The most distinctive residue at this site on pseudoazurin, a bacterial copper protein, was a histidine in a surface loop, with a proline on one side and a run of valine and leucine on the other. A helical minibinder of 93 residues was modelled against that surface and then mutated, each variant being built on and compared with the best design so far, which I'll call the working design. Nothing here was measured: the structures and outcomes were all computed.

Target sequence: MKKYLTKTLFLVVCAFSVVSHAAEHTVKMLNSGKNGSMVFEPAVLKVSVGDTVKFEATDGGHNSASIPGLIPAGAKAWQGNLNQDIAVKFDKEGVYVYQCTPHVVLAMVGVVVVGDATNLEEIKQSSAQLQKSFVMNQDRLGTYLATLK

Starting binder: EEEENEEEEEEEDEQLAEQLLFAIPDLAKQIESMFKRGDEDPDDIEEMANILRKLIRLYQKRKPGDPEIMKAADKLKEWRKELKEMKEAKEAQ

Backbone model:
Amino acid sequence: MKKYLTKTLFLVVCAFSVVSHAAEHTVKMLNSGKNGSMVFEPAVLKVSVGDTVKFEATDGGHNSASIPGLIPAGAKAWQGNLNQDIAVKFDKEGVYVYQCTPHVVLAMVGVVVVGDATNLEEIKQSSAQLQKSFVMNQDRLGTYLATLK
Amino acid sequence: EEEENEEEEEEEDEQLAEQLLFAIPDLAKQIESMFKRGDEDPDDIEEMANILRKLIRLYQKRKPGDPEIMKAADKLKEWRKELKEMKEAKEAQ
């Protein structure tokens, strides 16, 4: 039997170089869009931890402001000025519900999901009182949240 | 328990009235701005005007006779007349 199996174990250590760079996303603030009147577009935006979202004053009379109690625990709140762009960096994972302050009664709200929707059930429960305050489009926020897992 | 529910409803009504009083003049300014730009679809302006009418009705139901929103109500009448004219002109093309 002629076989000498000298097995040189060739250990190839592949260095996994994960080059992660933050992305910038744009959300338009609109009088009218795909989801009706007084909308953010896209209305539901999925981003990665560390990404930035620019809320763009596309139409006049709008701002972007986080809604107290409807962002992840320990996340940073934001409040933009009317008619001005605001860029927000998202360092905390979870679901964020935000508003146009003067138009919240019209359900001018949006959703940012950073990574996994870890607090989704809390947001669904906690947003019920806000949804009762809407004078139109009362199902809008519930519809947005139902698109998440 | 009934007394707590009545206080909660009164507070919610007052909060809504404050939000409407904030939103009505702002929406009226937006409609005026849409007319001034002159490149807006009349149907889009009419949609905003219909929203303003709804907000005014909701406010008046809670605060009848309040003069604060009467300026917006008068403007709404003028804008609805102008929208009718714009839509007729568009159809004549």
């Amino acid at each position: 039997m002629k076989k000498y199996l000298t097995k040189t174990l060739f250990l190839v250590v592949c260095a996994f170089s994960v080059v992660s760079h933050a992305a910038e996303h744009t959300v338009k603030m609109l009088n009218s869009g795909k989801n009706g009147s007084m909308v953010f577009e896209p209305a539901v935006l999925k981003v990665s931890v560390g990404d930035t979202v620019k809320f763009e004053a596309t139409d006049g009379g709008h701002n972007s402001a986080s809604i107290p109690g409807l962002i992840p625990a320990g996340a940073k709140a934001w409040q933009g000025n009317l008619n001005q762009d605001i860029a927000v960096k998202f360092d905390k994972e979870g679901v964020y519900v935000y508003q146009c302050t003067p138009h919240v009664v019209l359900a001018m709200v949006g959703v940012v999901v950073v990574g996994d929707a870890t607090n989704l059930e809390e947001i669904k429960q906690s947003s019920a009182q806000l949804q009762k305050s809407f004078v139109m489009n009362q199902d809008r926020l519930g519809t947005y949240l139902a698109t998440l897992k | 328990e009934e007394e707590e529910n009545e206080e909660e409803e009164e507070e919610e009504d007052e909060q809504l009235a404050e939000q409407l009083l904030f939103a009505i003049p702002d929406l009226a300014k937006q409609i005026e701005s849409m007319f001034k730009r002159g490149d807006e679809d009349p149907d889009d302006i009419e949609e905003m005007a219909n929203i303003l009418r709804k907000l005014i009705r909701l406010y008046q139901k809670r605060k009848p006779g309040d003069p604060e929103i009467m300026k917006a109500a008068d403007k709404l009448k003028e804008w609805r007349k102008e929208l009718k004219e714009m839509k007729e002109a568009k159809e004549a093309q």

The histidine was the target's His103, and the residues contacted around it all lay in loops too. From the binder's first helix, Gln30 hydrogen-bonded to the target's Asn31, His62 and His103 and to the backbone of Gly60. Along the same helix, Asp26 and Phe22 rested on the target's Pro102, Gln19 on Val105, and Leu16 on Val135.

The binder's second helix supplied Met48, Ile51, Leu55 and Leu58, which between them covered the target's Asn31, Met38, Leu106, Val135 and Met136. Its Glu47 hydrogen-bonded to the target's Ser37, and its Lys54 to the backbone of Val135.

With F22R, the predicted interaction with the target was essentially unaffected. The binder's Phe22, in the first helix, had lain against the target's Thr101 and Pro102, whereas the arginine made no lasting contact. An aromatic ring on a proline is usually a favorable pairing, but this one apparently contributed little that the rest of the interface could not do without. The working design kept its phenylalanine.

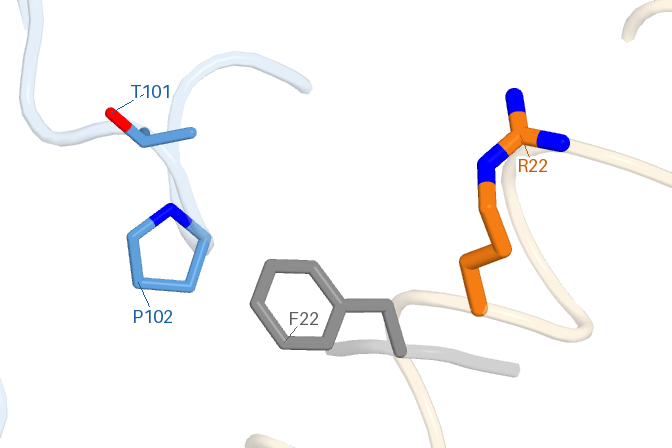
F22R beside the target's Thr101 and Pro102, with the old side chain in gray, the new one in orange and target residues in blue. These views use one predicted model apiece and draw its polar contacts as dashes; the text goes by what most predictions agree on, which may be fewer bonds.

A23V made no real difference to how well the binder was predicted to bind. Ala23, in the first helix, had only grazed the target's Pro102 and Val105, and the larger valine settled against Pro102. Meanwhile the binder's Gln30 lost its hydrogen bonds to the target's Asn31 and the Gly60 backbone. The gain and the loss may have offset each other, and the mutation was not kept.

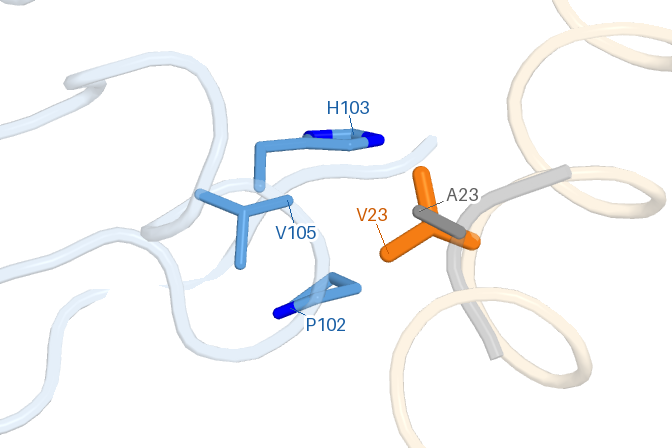
A23V with the target's Pro102, His103 and Val105.

As a variant of the working design, Q19A was a weaker predicted binder. Gln19, in the first helix, had packed against the target's Val105, and with alanine there the binder could not be placed reliably on the target. Glutamine is polar at its tip, but its methylene groups can cover a hydrophobic neighbor. Alanine probably fell short of the valine, so Gln19 stayed.

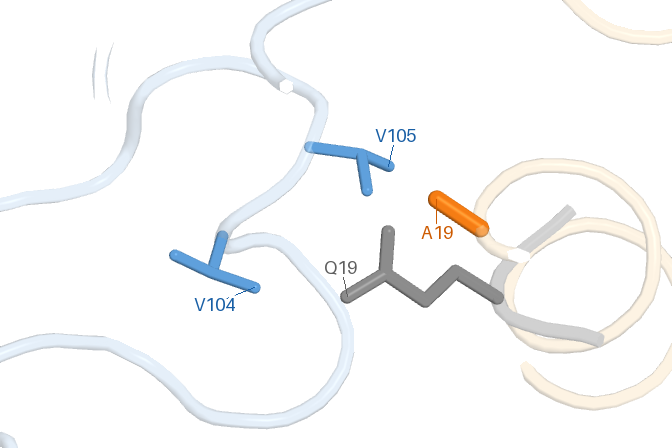
Q19A with the target's Val104 and Val105.

D74E left the modelled interaction about where it had been. Position 74 sat in the binder's third helix, and neither aspartate nor glutamate made steady contact with the target. Adding one methylene while keeping the charge, away from the interface, gave little reason for a change. It was not carried forward.

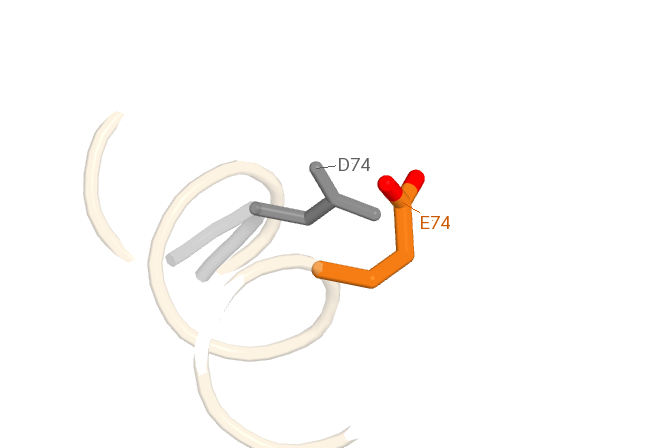
D74E, with no target residue near enough to be drawn.

M34Y made the binder bind worse in the prediction. Met34, late in the first helix, had just brushed the target's Asn31, and the tyrosine variant gave no trustworthy arrangement of the complex. A flexible methionine can bend around a neighboring loop in ways a rigid ring cannot, so crowding was one possibility, though the contacts did not establish it. The methionine was retained.

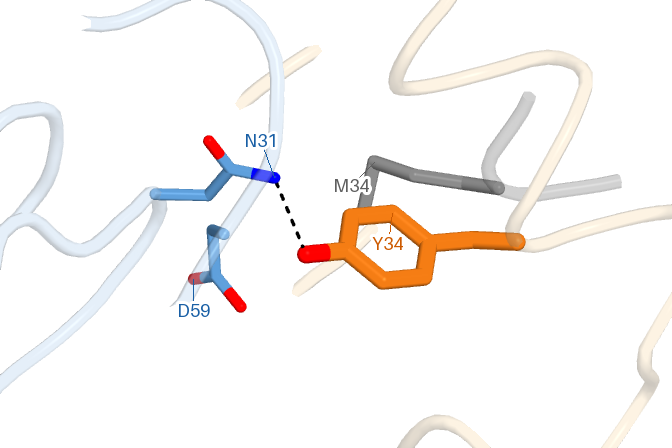
M34Y with the target's Asn31 and Asp59.

The D44R variant was predicted to be a far weaker binder than the working design. Asp44, in the second helix, had no steady contact with the target, yet replacing it with arginine left the binding mode uncertain. The contacts did not explain this. Reversing the charge and lengthening the side chain might have disturbed the binder's own helix or its approach to the target, and the mutation was dropped.

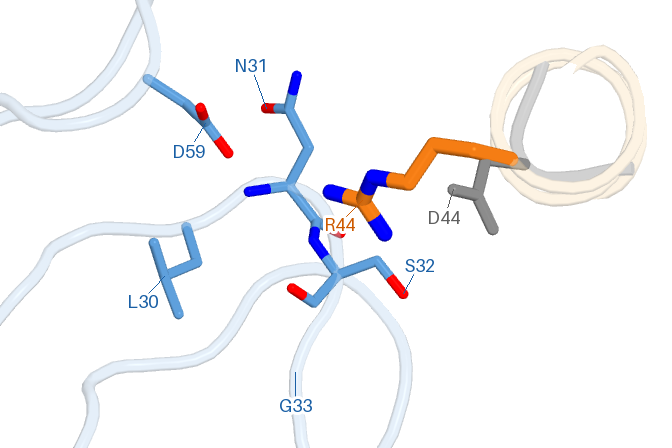
D44R laid onto the earlier design's pose, near the target's Asn31, Ser32, Gly33 and Asp59.

The predicted interaction held roughly steady with Q30T. The binder's Gln30 had reached from the first helix to hydrogen-bond with the target's Asn31, His62, His103 and Gly60 backbone, while also packing on Gly61. The shorter threonine merely skimmed Asn31, Gly60 and Gly61.

That was a lot of hydrogen bonding to give up for no clear effect. Polar groups must shed water to pair at an interface, so the net value of these bonds may have been small. With nothing gained, Gln30 remained.

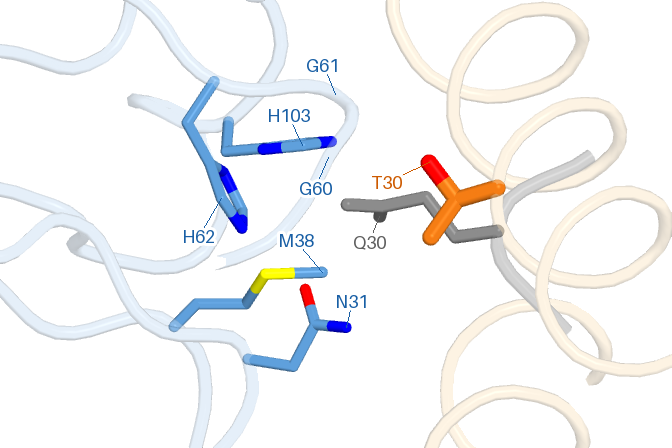
Q30T among the target's Asn31, Gly60, Gly61, His62 and His103.

A23V+Q30D lowered the binder's predicted affinity. The binder's light Ala23 contact near the target's Pro102 and the Gln30 network around His103 gave way to a complex that could not be modelled with confidence. Since A23V alone had been neutral, suspicion fell on the aspartate or on its combination with valine. Threonine had shown that a short side chain was tolerable at 30, so the trouble may have been a negative charge partly buried near backbone carbonyls. Neither mutation was kept.

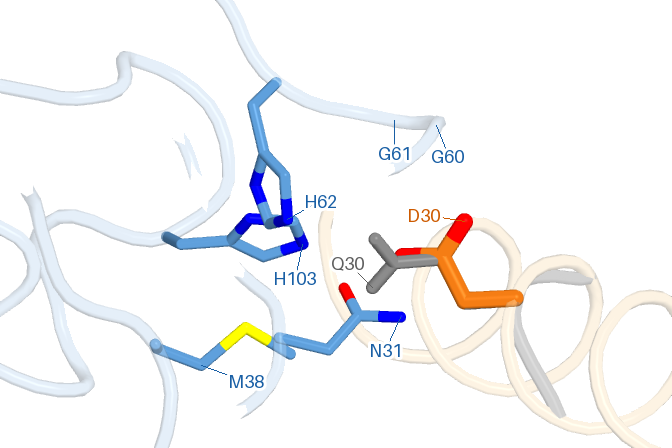
Q30D laid onto the earlier design's pose, with the target's Asn31, Gly60, Gly61, His62 and His103.

Relative to the working design, D44Y+E47S was a much weaker binder by prediction. Both mutations lay in the second helix, where Asp44 had made no steady target contact and Glu47 had hydrogen-bonded to the target's Ser37. No dependable pose emerged. Serine might have been too short to reach Ser37, and losing Asp44 had gone badly before, but the two effects could not be separated. Both acidic residues stayed.

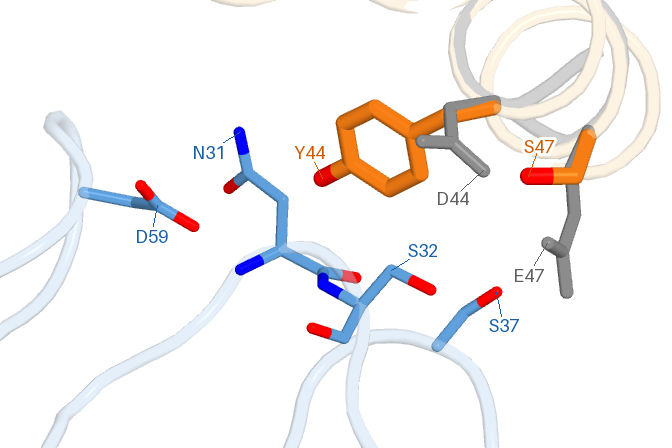
D44Y+E47S laid onto the earlier design's pose, with the target's Asn31, Ser32, Ser37 and Asp59.

The computed interaction suffered with Q30F+R37E. In the binder's first helix, Gln30 had bonded to the polar groups around the target's His62 and His103, while Arg37 had no regular partner on the target. The variant's position on the target was unresolved. A phenyl ring could have been too bulky for the space glutamine occupied, but the charge reversal at 37 was never tested alone and could also have contributed. The pair was discarded.

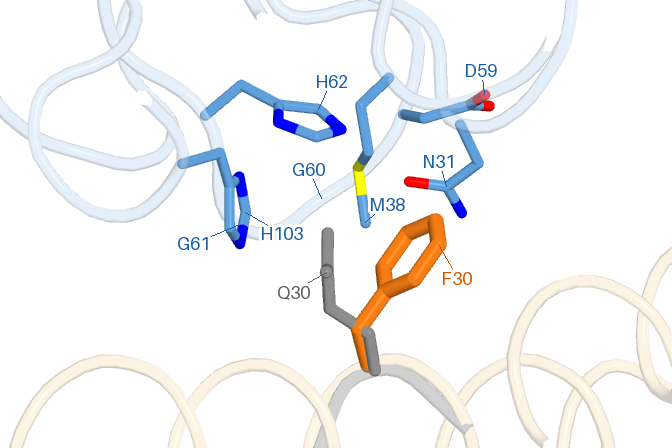
Q30F laid onto the earlier design's pose, with the target's Asn31, Met38, Gly60, Gly61, His62 and His103.

K29W made the binder bind the target better in the prediction. Lys29, in the first helix, had made no lasting contact, whereas tryptophan lay against the target's Gly60 and Gly61. Glycines have no side chains and leave the backbone exposed, which a broad, flat indole can cover closely. That added packing was the likely source of the gain, and K29W became part of the working design.

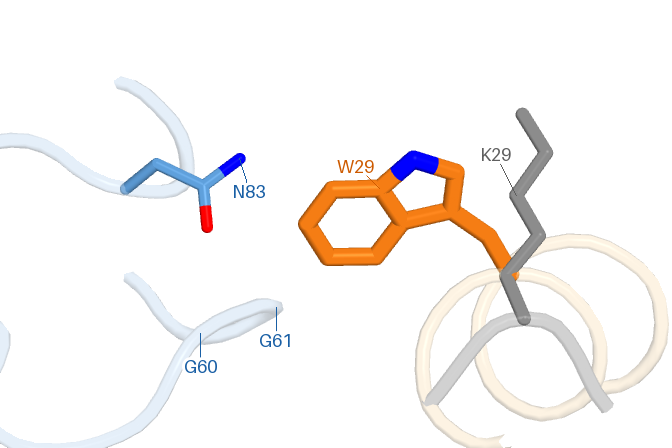
K29W with the target's Gly60, Gly61 and Asn83.

Built on that new working design, E47H was a weaker predicted binder. The second helix's Glu47 had hydrogen-bonded to the target's Ser37, and histidine did so too, so the contacts offered no explanation. Glutamate's negative charge, reach or greater helix propensity may have mattered beyond the bond itself. Glu47 was retained.

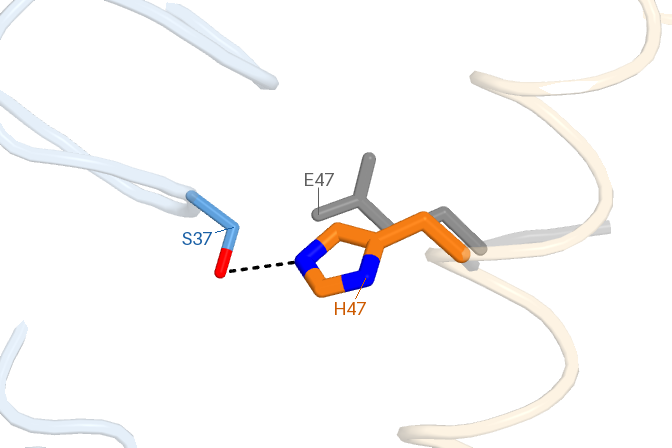
E47H with the target's Ser37.

The modelled interaction deteriorated sharply with L20F. The binder's Leu20, in the first helix, had only lightly touched the target's Val105, and with phenylalanine no convincing complex formed. A light contact need not mean there is room to spare. The ring may have crowded the target's valines or the binder's own helix packing, and the leucine stayed.

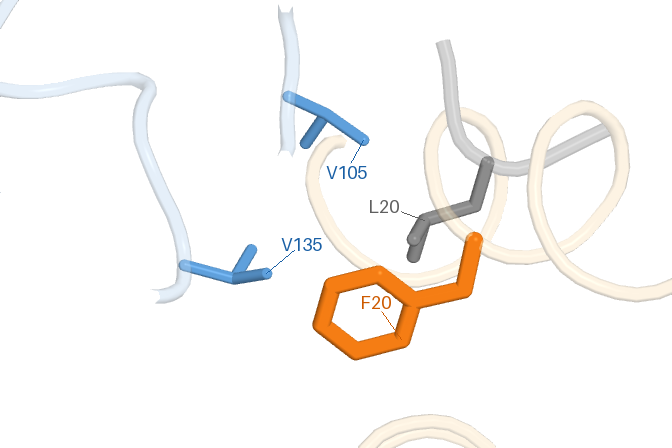
L20F with the target's Val105 and Val135.

L55M cost the binder a great deal of predicted binding strength. Leu55, in the second helix, had packed against the target's Leu106, and the methionine variant could not be positioned with any certainty. Both side chains are hydrophobic, which pointed toward shape: the longer, unbranched methionine may have fitted poorly where a compact, branched residue had sat. It was not carried forward.

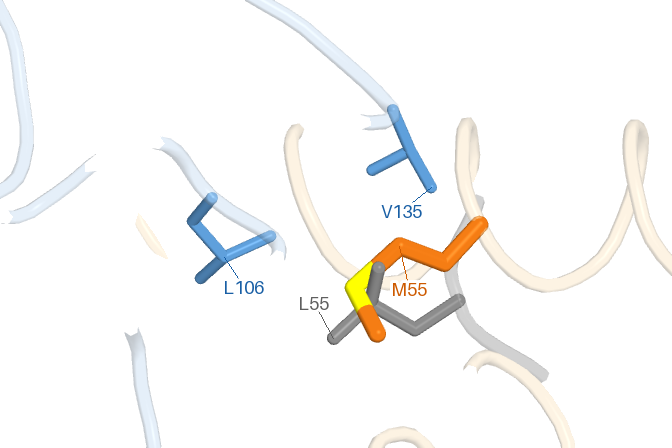
L55M with the target's Leu106 and Val135.

The K54F+L55V variant was a stronger predicted binder than the working design. In the second helix, Lys54's hydrogen bond to the target's Val135 backbone was exchanged for phenylalanine packing on that valine. Val55 only grazed the target's Leu106, which Leu55 had contacted more fully. Elsewhere, the binder's Leu20 gained packing on Val135 and its Leu27 on Leu106.

A plausible reading was that the ring covered more hydrophobic surface while the smaller valine let the first helix settle closer. Neither mutation was tried alone, so the credit belonged to the pair, and both joined K29W in the working design.

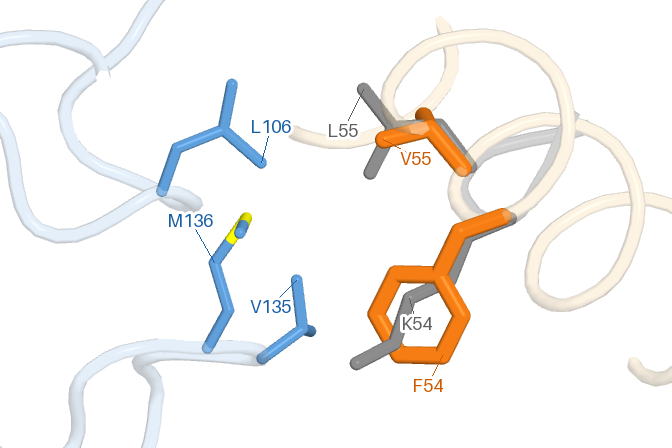
K54F+L55V with the target's Leu106, Val135 and Met136.

The predicted interaction benefited from D26T. In the working design, the first helix's Asp26 had packed on the target's Pro102 and hydrogen-bonded to His103. Threonine gave up that bond but packed on both Pro102 and Gly61, and the binder's Trp29 gained contact with the target's Asn83. An uncharged side chain with a methyl group probably suited this proline and glycine surface better than a carboxylate, which is costly to strip of water. The mutation was kept.

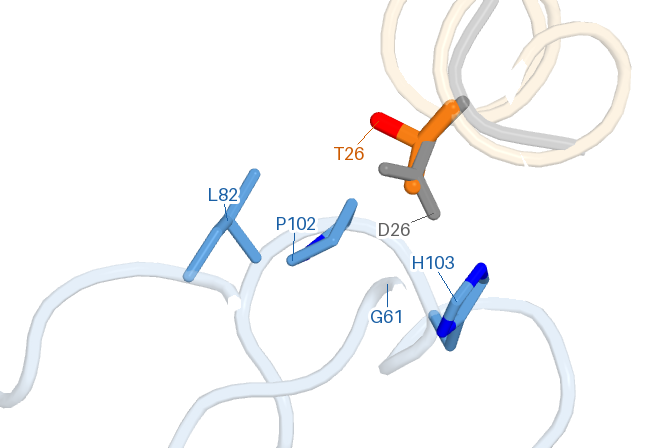
D26T with the target's Gly61, Leu82, Pro102 and His103.

The best design overall was therefore D26T+K29W+K54F+L55V. It was predicted to bind far better than the starting design, with a confidently modelled interface in which the binder's Phe54 also reached the target's Met136 and its Leu27 also lay against His103.

Final binder: EEEENEEEEEEEDEQLAEQLLFAIPTLAWQIESMFKRGDEDPDDIEEMANILRFVIRLYQKRKPGDPEIMKAADKLKEWRKELKEMKEAKEAQ

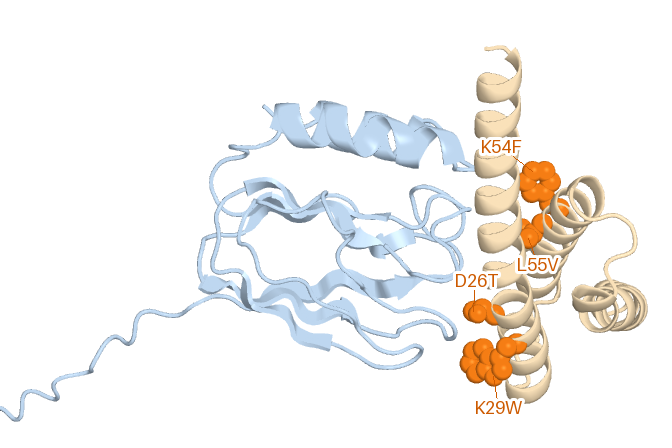
The whole final complex, with the target in pale blue, the binder in pale orange and the side chains that differ from the start as orange spheres.

For this target, the predictions favored close, mostly nonpolar coverage of the loops. On the binder's first helix, that meant a flat aromatic at 29 over the target's Gly60, Gly61 and Asn83, a small uncharged threonine at 26 against Gly61 and Pro102, and a side chain long enough at 19 to reach Val105. The target's Leu106, Val135 and Met136 were best served by the binder's Leu16, Leu20, Leu27, Ile51 and Leu58, together with phenylalanine at 54 paired with valine at 55. Met48 covered the target's Asn31 and Met38, though it was never varied.

Among the binder's polar positions, the predictions favored keeping Glu47 opposite the target's Ser37, and Asp44 despite its lack of a steady contact. Position 30 accepted glutamine or threonine, and the mutations tried at 22, 23 and 74 made little difference on their own. They disfavored aromatic rings at 20 and 34, alanine at 19, arginine at 44, histidine at 47 and methionine at 55, with aspartate or phenylalanine at 30 suspect only from double mutants. At this site, a well-fitted packing contact appeared to be a better guide to predicted binding than an individual hydrogen bond.